The target was a PCI domain-containing protein from Bacillales.

Target sequence, possibly a single domain: MEKELLYQRVQSMIISSAKKPKYSALSTVKIADLFGVKPDIIEDMLQELINEGRLRKDKLTEAPNYEVYSLP

Starting minibinder: SLLAILKAREIVEAKIKKLESLEDPSKKTLRKTAKSIEKALRENGLSEVVEKARKEDPGLDDNEHIYMVQMKLDRLAKSQ

The predicted pose of the binder on its target:
Amino acid sequence: MEKELLYQRVQSMIISSAKKPKYSALSTVKIADLFGVKPDIIEDMLQELINEGRLRKDKLTEAPNYEVYSLP
Amino acid sequence: SLLAILKAREIVEAKIKKLESLEDPSKKTLRKTAKSIEKALRENGLSEVVEKARKEDPGLDDNEHIYMVQMKLDRLAKSQ
């Protein structure tokens, strides 16, 4: 349940982006604070979503936020 | 107050639903939506939420800022 809510929030942020390609650079620490859980829980959930092929994790070379999430 | 938070959440949700009905919103549309949300929060006595979101995460795109504000309001409502 929490994993699906997390996915829905991240997906909405990516889809609503005006960037091309679309991605979200939101910190996992910040997400964890907003959900009231430890960051490890968010990191594990995001990794599960990546393993399931529902999210991608990339690194940017030119932005202050180097780790970003996108849709496959 | 809880009433102000719940009213702001309803307003923000409506603006997000309108935004989500658009295909590929422009940067200009996202900016206008973010500003409209900030105005609505200030009018309901929640300017601190706007200021915290901008201060804590100054590099967010307007769409990310919009959803961050929604989540902050959700968290604030649960803490009441």

All structures and binding effects described here were computed, not measured.

The first step, Q70R, changed a glutamine in the binder's fourth helix that only grazed target R9. Predicted binding was reduced, and the starting design remained the parent. The new arginine could not be placed reliably, so repulsion from target R9 was only a possible explanation.

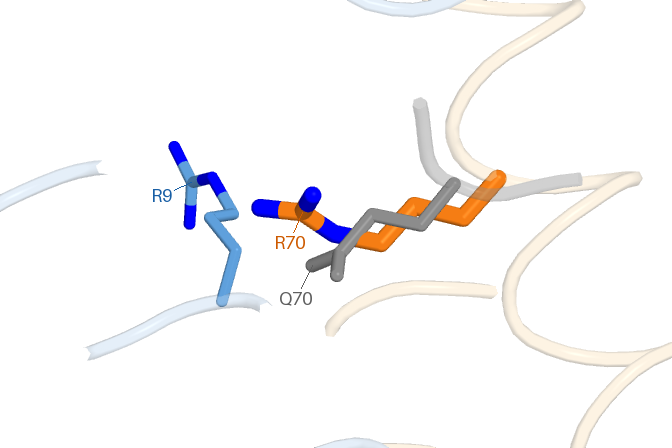
Q70R near target R9, with the old side chain in gray, the new one in orange and target residues in blue. Only one of the repeated predictions is pictured each time, with dashes for its possible hydrogen bonds; the text goes by what most predictions agree on, which may be fewer bonds.

D61Y replaced a binder loop aspartate that formed a salt bridge with target K19. Predicted binding was unchanged, and the parent was kept. The tyrosine found no lasting partner, and binder D57 lost its bridge to target K30. New packing of binder E20 against target S12 and I15 may have compensated, or the lost contacts may have mattered little.

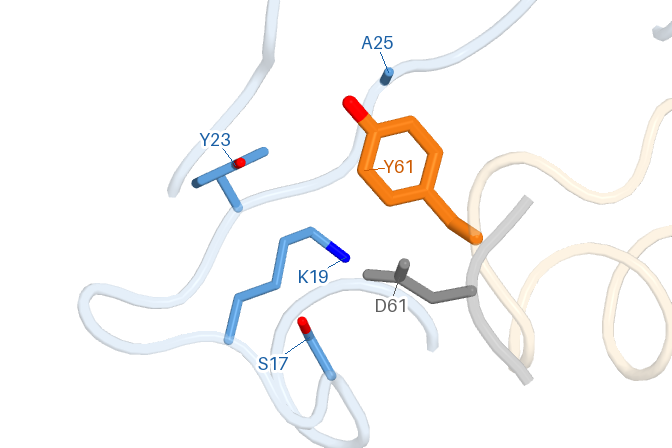
D61Y with target S17, K19, Y23 and A25.

Y67H exchanged a fourth-helix tyrosine that rested against target S12 and M13. The predicted gain was large, and this design became the parent. Histidine preserved that packing and added a hydrogen bond to target S16, while binder E20 settled against target S12 and I15. The smaller ring probably fitted this target helix more closely, with a nitrogen within reach of the serine hydroxyl.

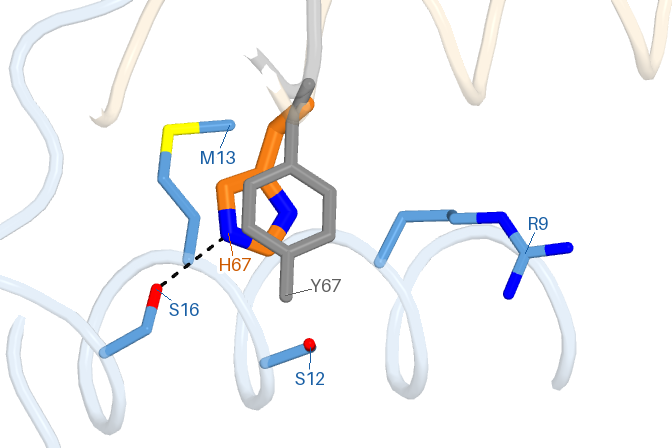
Y67H beside target R9, S12, M13 and S16.

At the neighbouring position, M68I replaced a methionine lying against target L26, K30 and L34. Predicted affinity increased, and M68I joined Y67H in the parent. Isoleucine touched just the leucines, and target K30 formed a salt bridge with binder E56, although that glutamate also approached the like-charged target D33. Binder N63 gained packing against target S17. A compact, branched side chain may have suited the leucine patch while leaving the lysine free to pair.

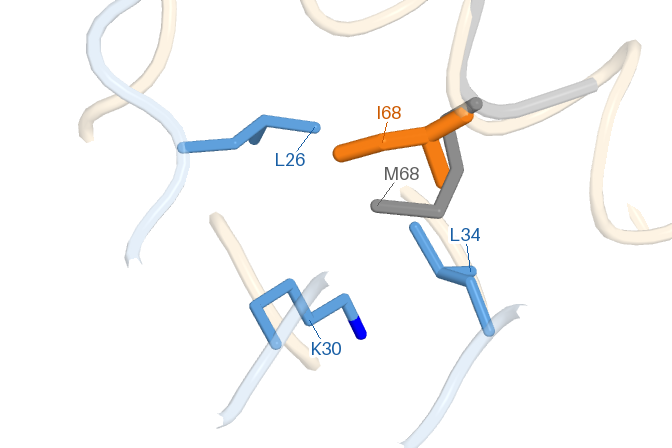
M68I with target L26, K30 and L34.

R9Q changed the binder's own R9, a first-helix residue with no persistent target contact. Predicted binding stayed about level, and the replacement was not adopted. Glutamine also made no steady contact, suggesting that the position contributed little to the interface.

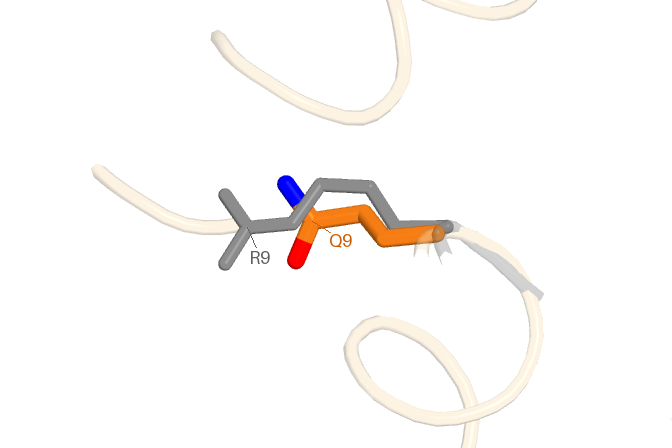
R9Q on the binder, with no target residue near enough to draw.

Also in the first helix, I16Q replaced an isoleucine that lightly brushed target S12. The step brought a predicted loss and was discarded. Glutamine hydrogen-bonded to target S12 and S16, but binder L19 lost its packing against target S16, as did binder Q70 and M71 against target R9. The new polar bonds apparently did not repay the disturbed packing.

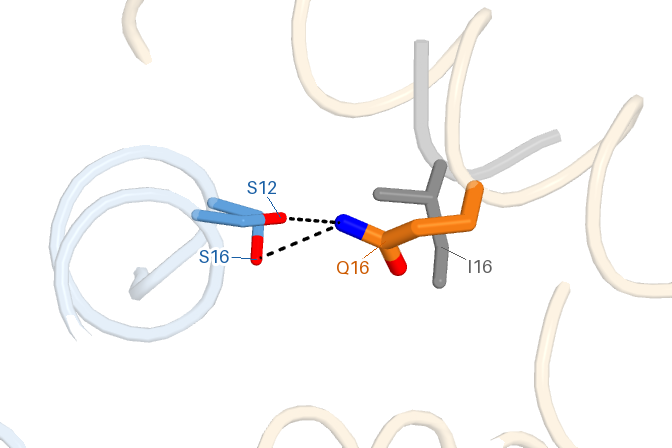
I16Q next to target S12 and S16.

D24N removed the charge from a binder loop aspartate paired with target K20. There was no appreciable change in predicted affinity, so the parent stood. Asparagine only skimmed target K20 and K22, which suggested that the salt bridge was dispensable.

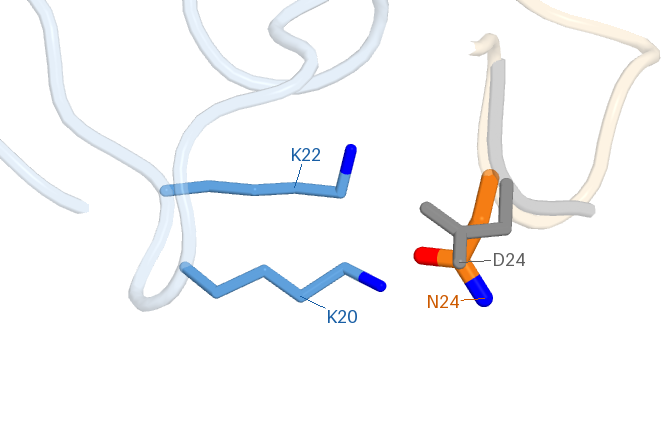
D24N with target K20 and K22.

D24S put a smaller polar residue in place of the same aspartate, the partner of target K20. Predicted binding was again unchanged, and aspartate stayed. Serine made only glancing contact with target K20 and K22. Ion pairs with flexible lysines often add little because water competes for both charges, as may have happened here.

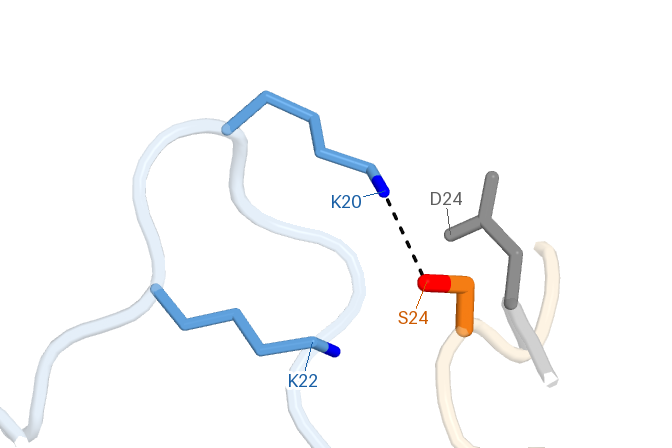
D24S near target K20 and K22.

D61W introduced tryptophan at the loop aspartate that bridged to target K19. Predicted affinity decreased, and the replacement was dropped. The indole scarcely reached the lysine. Since tyrosine had given up the same bridge without a net penalty, albeit in an earlier parent, tryptophan's bulk was a likelier cause than the missing charge alone.

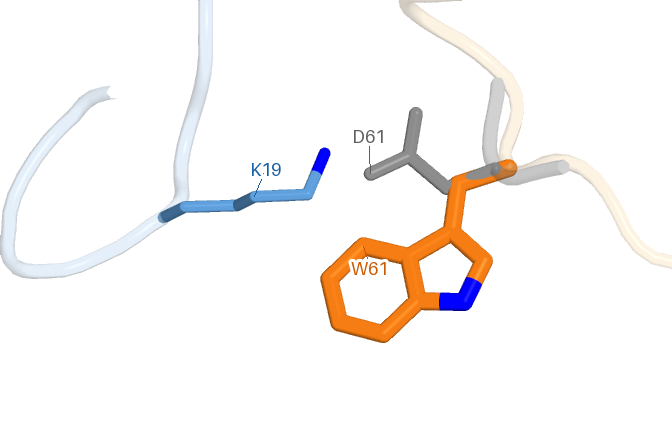
D61W beside target K19.

P25Y replaced a binder loop proline that sat against target S16. The result was a predicted loss, so proline was retained. Tyrosine lay along target S16, S17 and A18 and hydrogen-bonded to the serines' backbone, while binder D24 lost its bridge to target K20. That bridge had seemed expendable, so the contacts did not explain the result. Proline's rigidity may have helped to shape the loop.

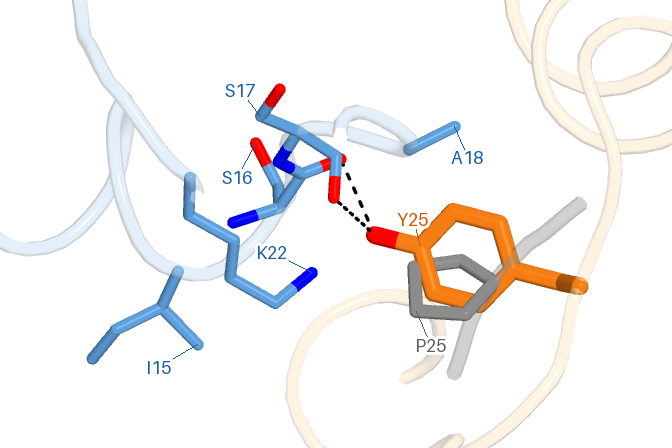
P25Y with target I15, S16, S17, A18 and K22.

In the fourth helix, E64W replaced a glutamate that paired with target K19, hydrogen-bonded to the backbone of target A25 and touched target L26. Predicted binding was reduced, leaving the parent in place. Tryptophan kept the A25 and L26 contacts and reached target M13, but neither it nor binder D61 bridged to target K19. Binder L30 and D57 also lost packing against target A18 and K30, respectively. The large ring probably displaced nearby parts of the interface.

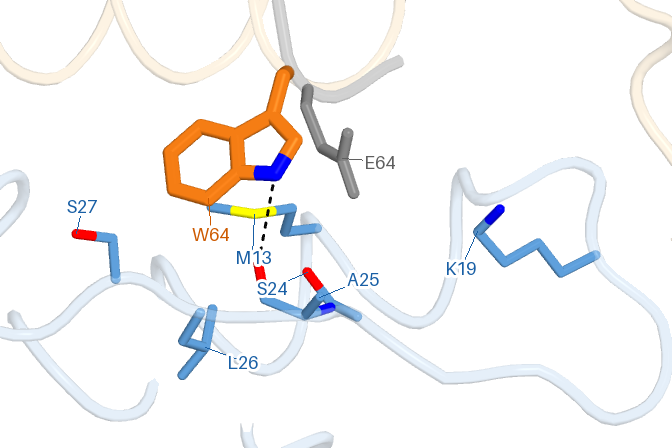
E64W among target M13, K19, S24, A25, L26 and S27.

E64L put leucine in place of that glutamate, with its links to target K19, A25 and L26. Predicted affinity held steady, and the step was not carried forward. Leucine kept only the packing against target L26, while binder M71 gained contact with target M13. The glutamate's polar bonds thus seemed replaceable, pointing to size as the trouble with tryptophan.

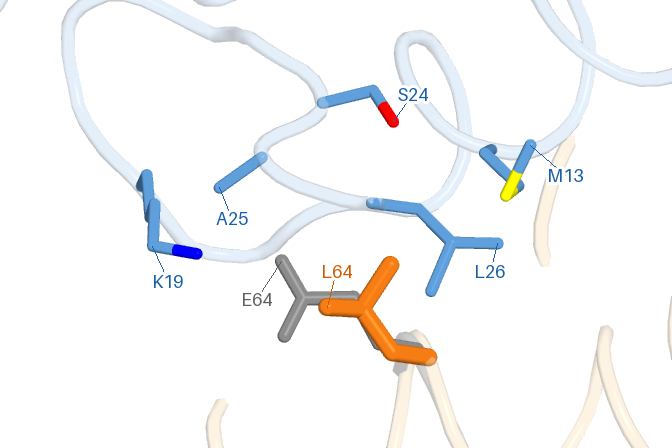
E64L with target M13, K19, S24, A25 and L26.

E20A shortened a first-helix glutamate that hydrogen-bonded to target S12 and lay against both S12 and I15. Neither a gain nor a loss was predicted, and the parent was retained. Alanine made only faint contact with target I15, and binder D24 picked up a bridge to target K22. The glutamate's contacts were apparently worth little on balance.

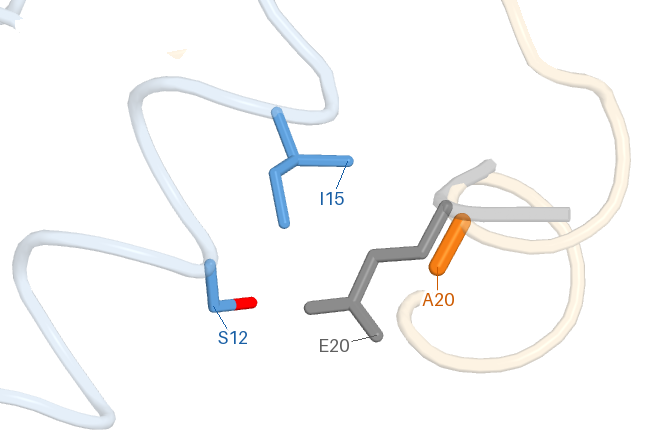
E20A near target S12 and I15.

D57Q changed a binder loop aspartate that both packed against target K30 and formed a salt bridge with it. Predicted affinity decreased, so aspartate was kept. Glutamine preserved the packing without the charge pairing, and binder N63 lost contact with target S17. The negative charge probably helped here, although the same bridge had vanished at no net cost in the D61Y step.

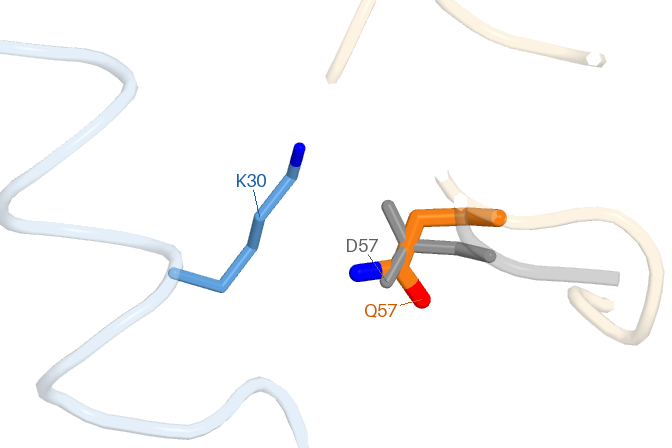
D57Q beside target K30.

H67Y restored tyrosine where the parent's histidine touched target S12 and M13 and hydrogen-bonded to target S16. Predicted binding was reduced, and histidine remained. Tyrosine kept the ring packing but lacked the hydrogen bond, and binder L19 and E20 lost their packing along the same target helix. This supported the inference that histidine supplied both a polar partner and a closer fit.

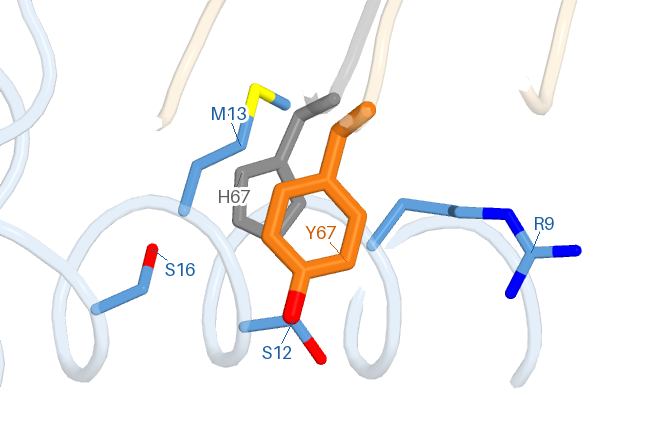
H67Y with target R9, S12, M13 and S16.

R75K exchanged a fourth-helix arginine that hydrogen-bonded to the backbone of target D33. The step left predicted binding essentially unchanged and was not adopted. Lysine held that bond and added a salt bridge to the same aspartate, so either basic side chain seemed adequate.

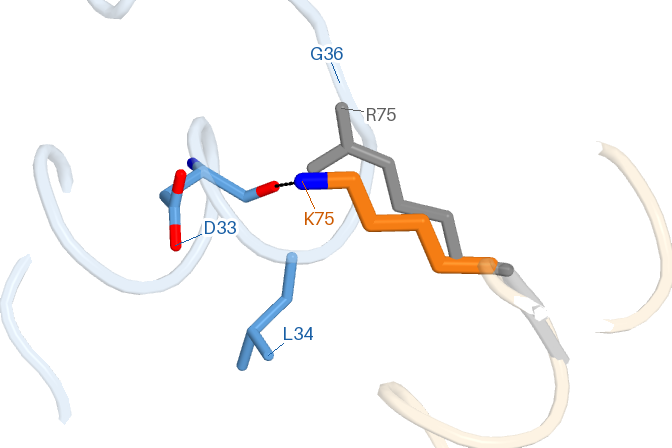
R75K near target D33, L34 and G36.

D24E lengthened the acidic loop residue that bridged to target K20. Predicted affinity was much the same, and the parent stayed. Glutamate hardly touched the lysine despite keeping the charge, a further sign that this pairing contributed little.

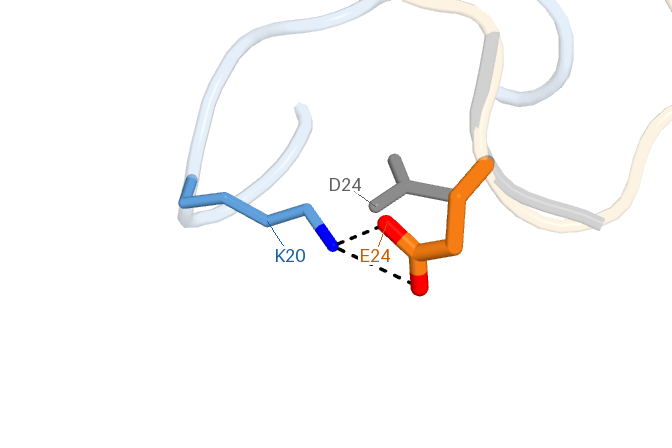
D24E next to target K20.

E20R reversed the charge of the first-helix glutamate that contacted target S12 and I15. Binding was predicted to be comparable, and the replacement was set aside. Arginine preserved the packing and hydrogen-bonded to target Q11 instead of S12. Together with the alanine result, this suggested a position tolerant of both size and charge.

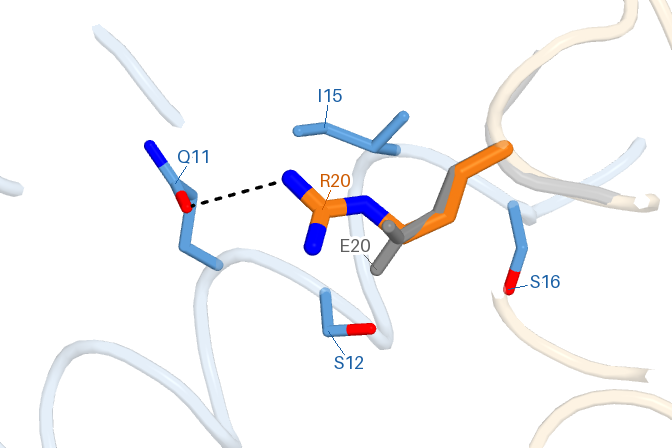
E20R with target Q11, S12, I15 and S16.

The best design overall carried Y67H+M68I, with predicted binding greatly improved over the start and a confidently modelled interface.

Final sequence: SLLAILKAREIVEAKIKKLESLEDPSKKTLRKTAKSIEKALRENGLSEVVEKARKEDPGLDDNEHIHIVQMKLDRLAKSQ

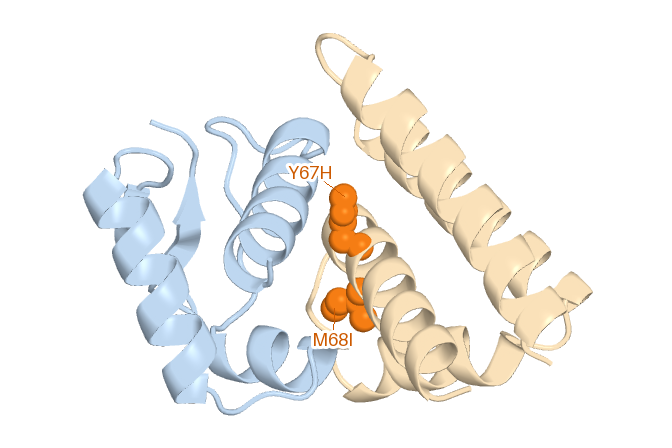
The final complex, with the target in pale blue, the binder in pale orange and the side chains of Y67H+M68I as orange spheres.

The predictions favored a binder whose fourth helix fitted closely against the target. At binder position 67 they preferred histidine to tyrosine, probably because it could pack against target S12 and M13 while bonding to S16. At position 68 they preferred a compact hydrophobe, isoleucine, against target L26 and L34. They also favored keeping the binder's nonpolar I16, rigid P25, acidic D57 and neutral Q70, though each was compared with only one alternative. Binder N63 bonded to target M13 and S16, binder M71 covered target R9, L34 and F35, and binder D74 paired with target R9, but these positions were never varied.

Binder positions 9, 20, 24 and 75 tolerated every replacement tried, while 61 accepted tyrosine and 64 accepted leucine. The predictions argued against tryptophan at 61 or 64, tyrosine at 25 or 67, glutamine at 16 or 57, and arginine at 70, near target R9. Extra hydrogen bonds and salt bridges did not reliably improve predicted binding; the gains came where a new polar contact accompanied largely preserved packing.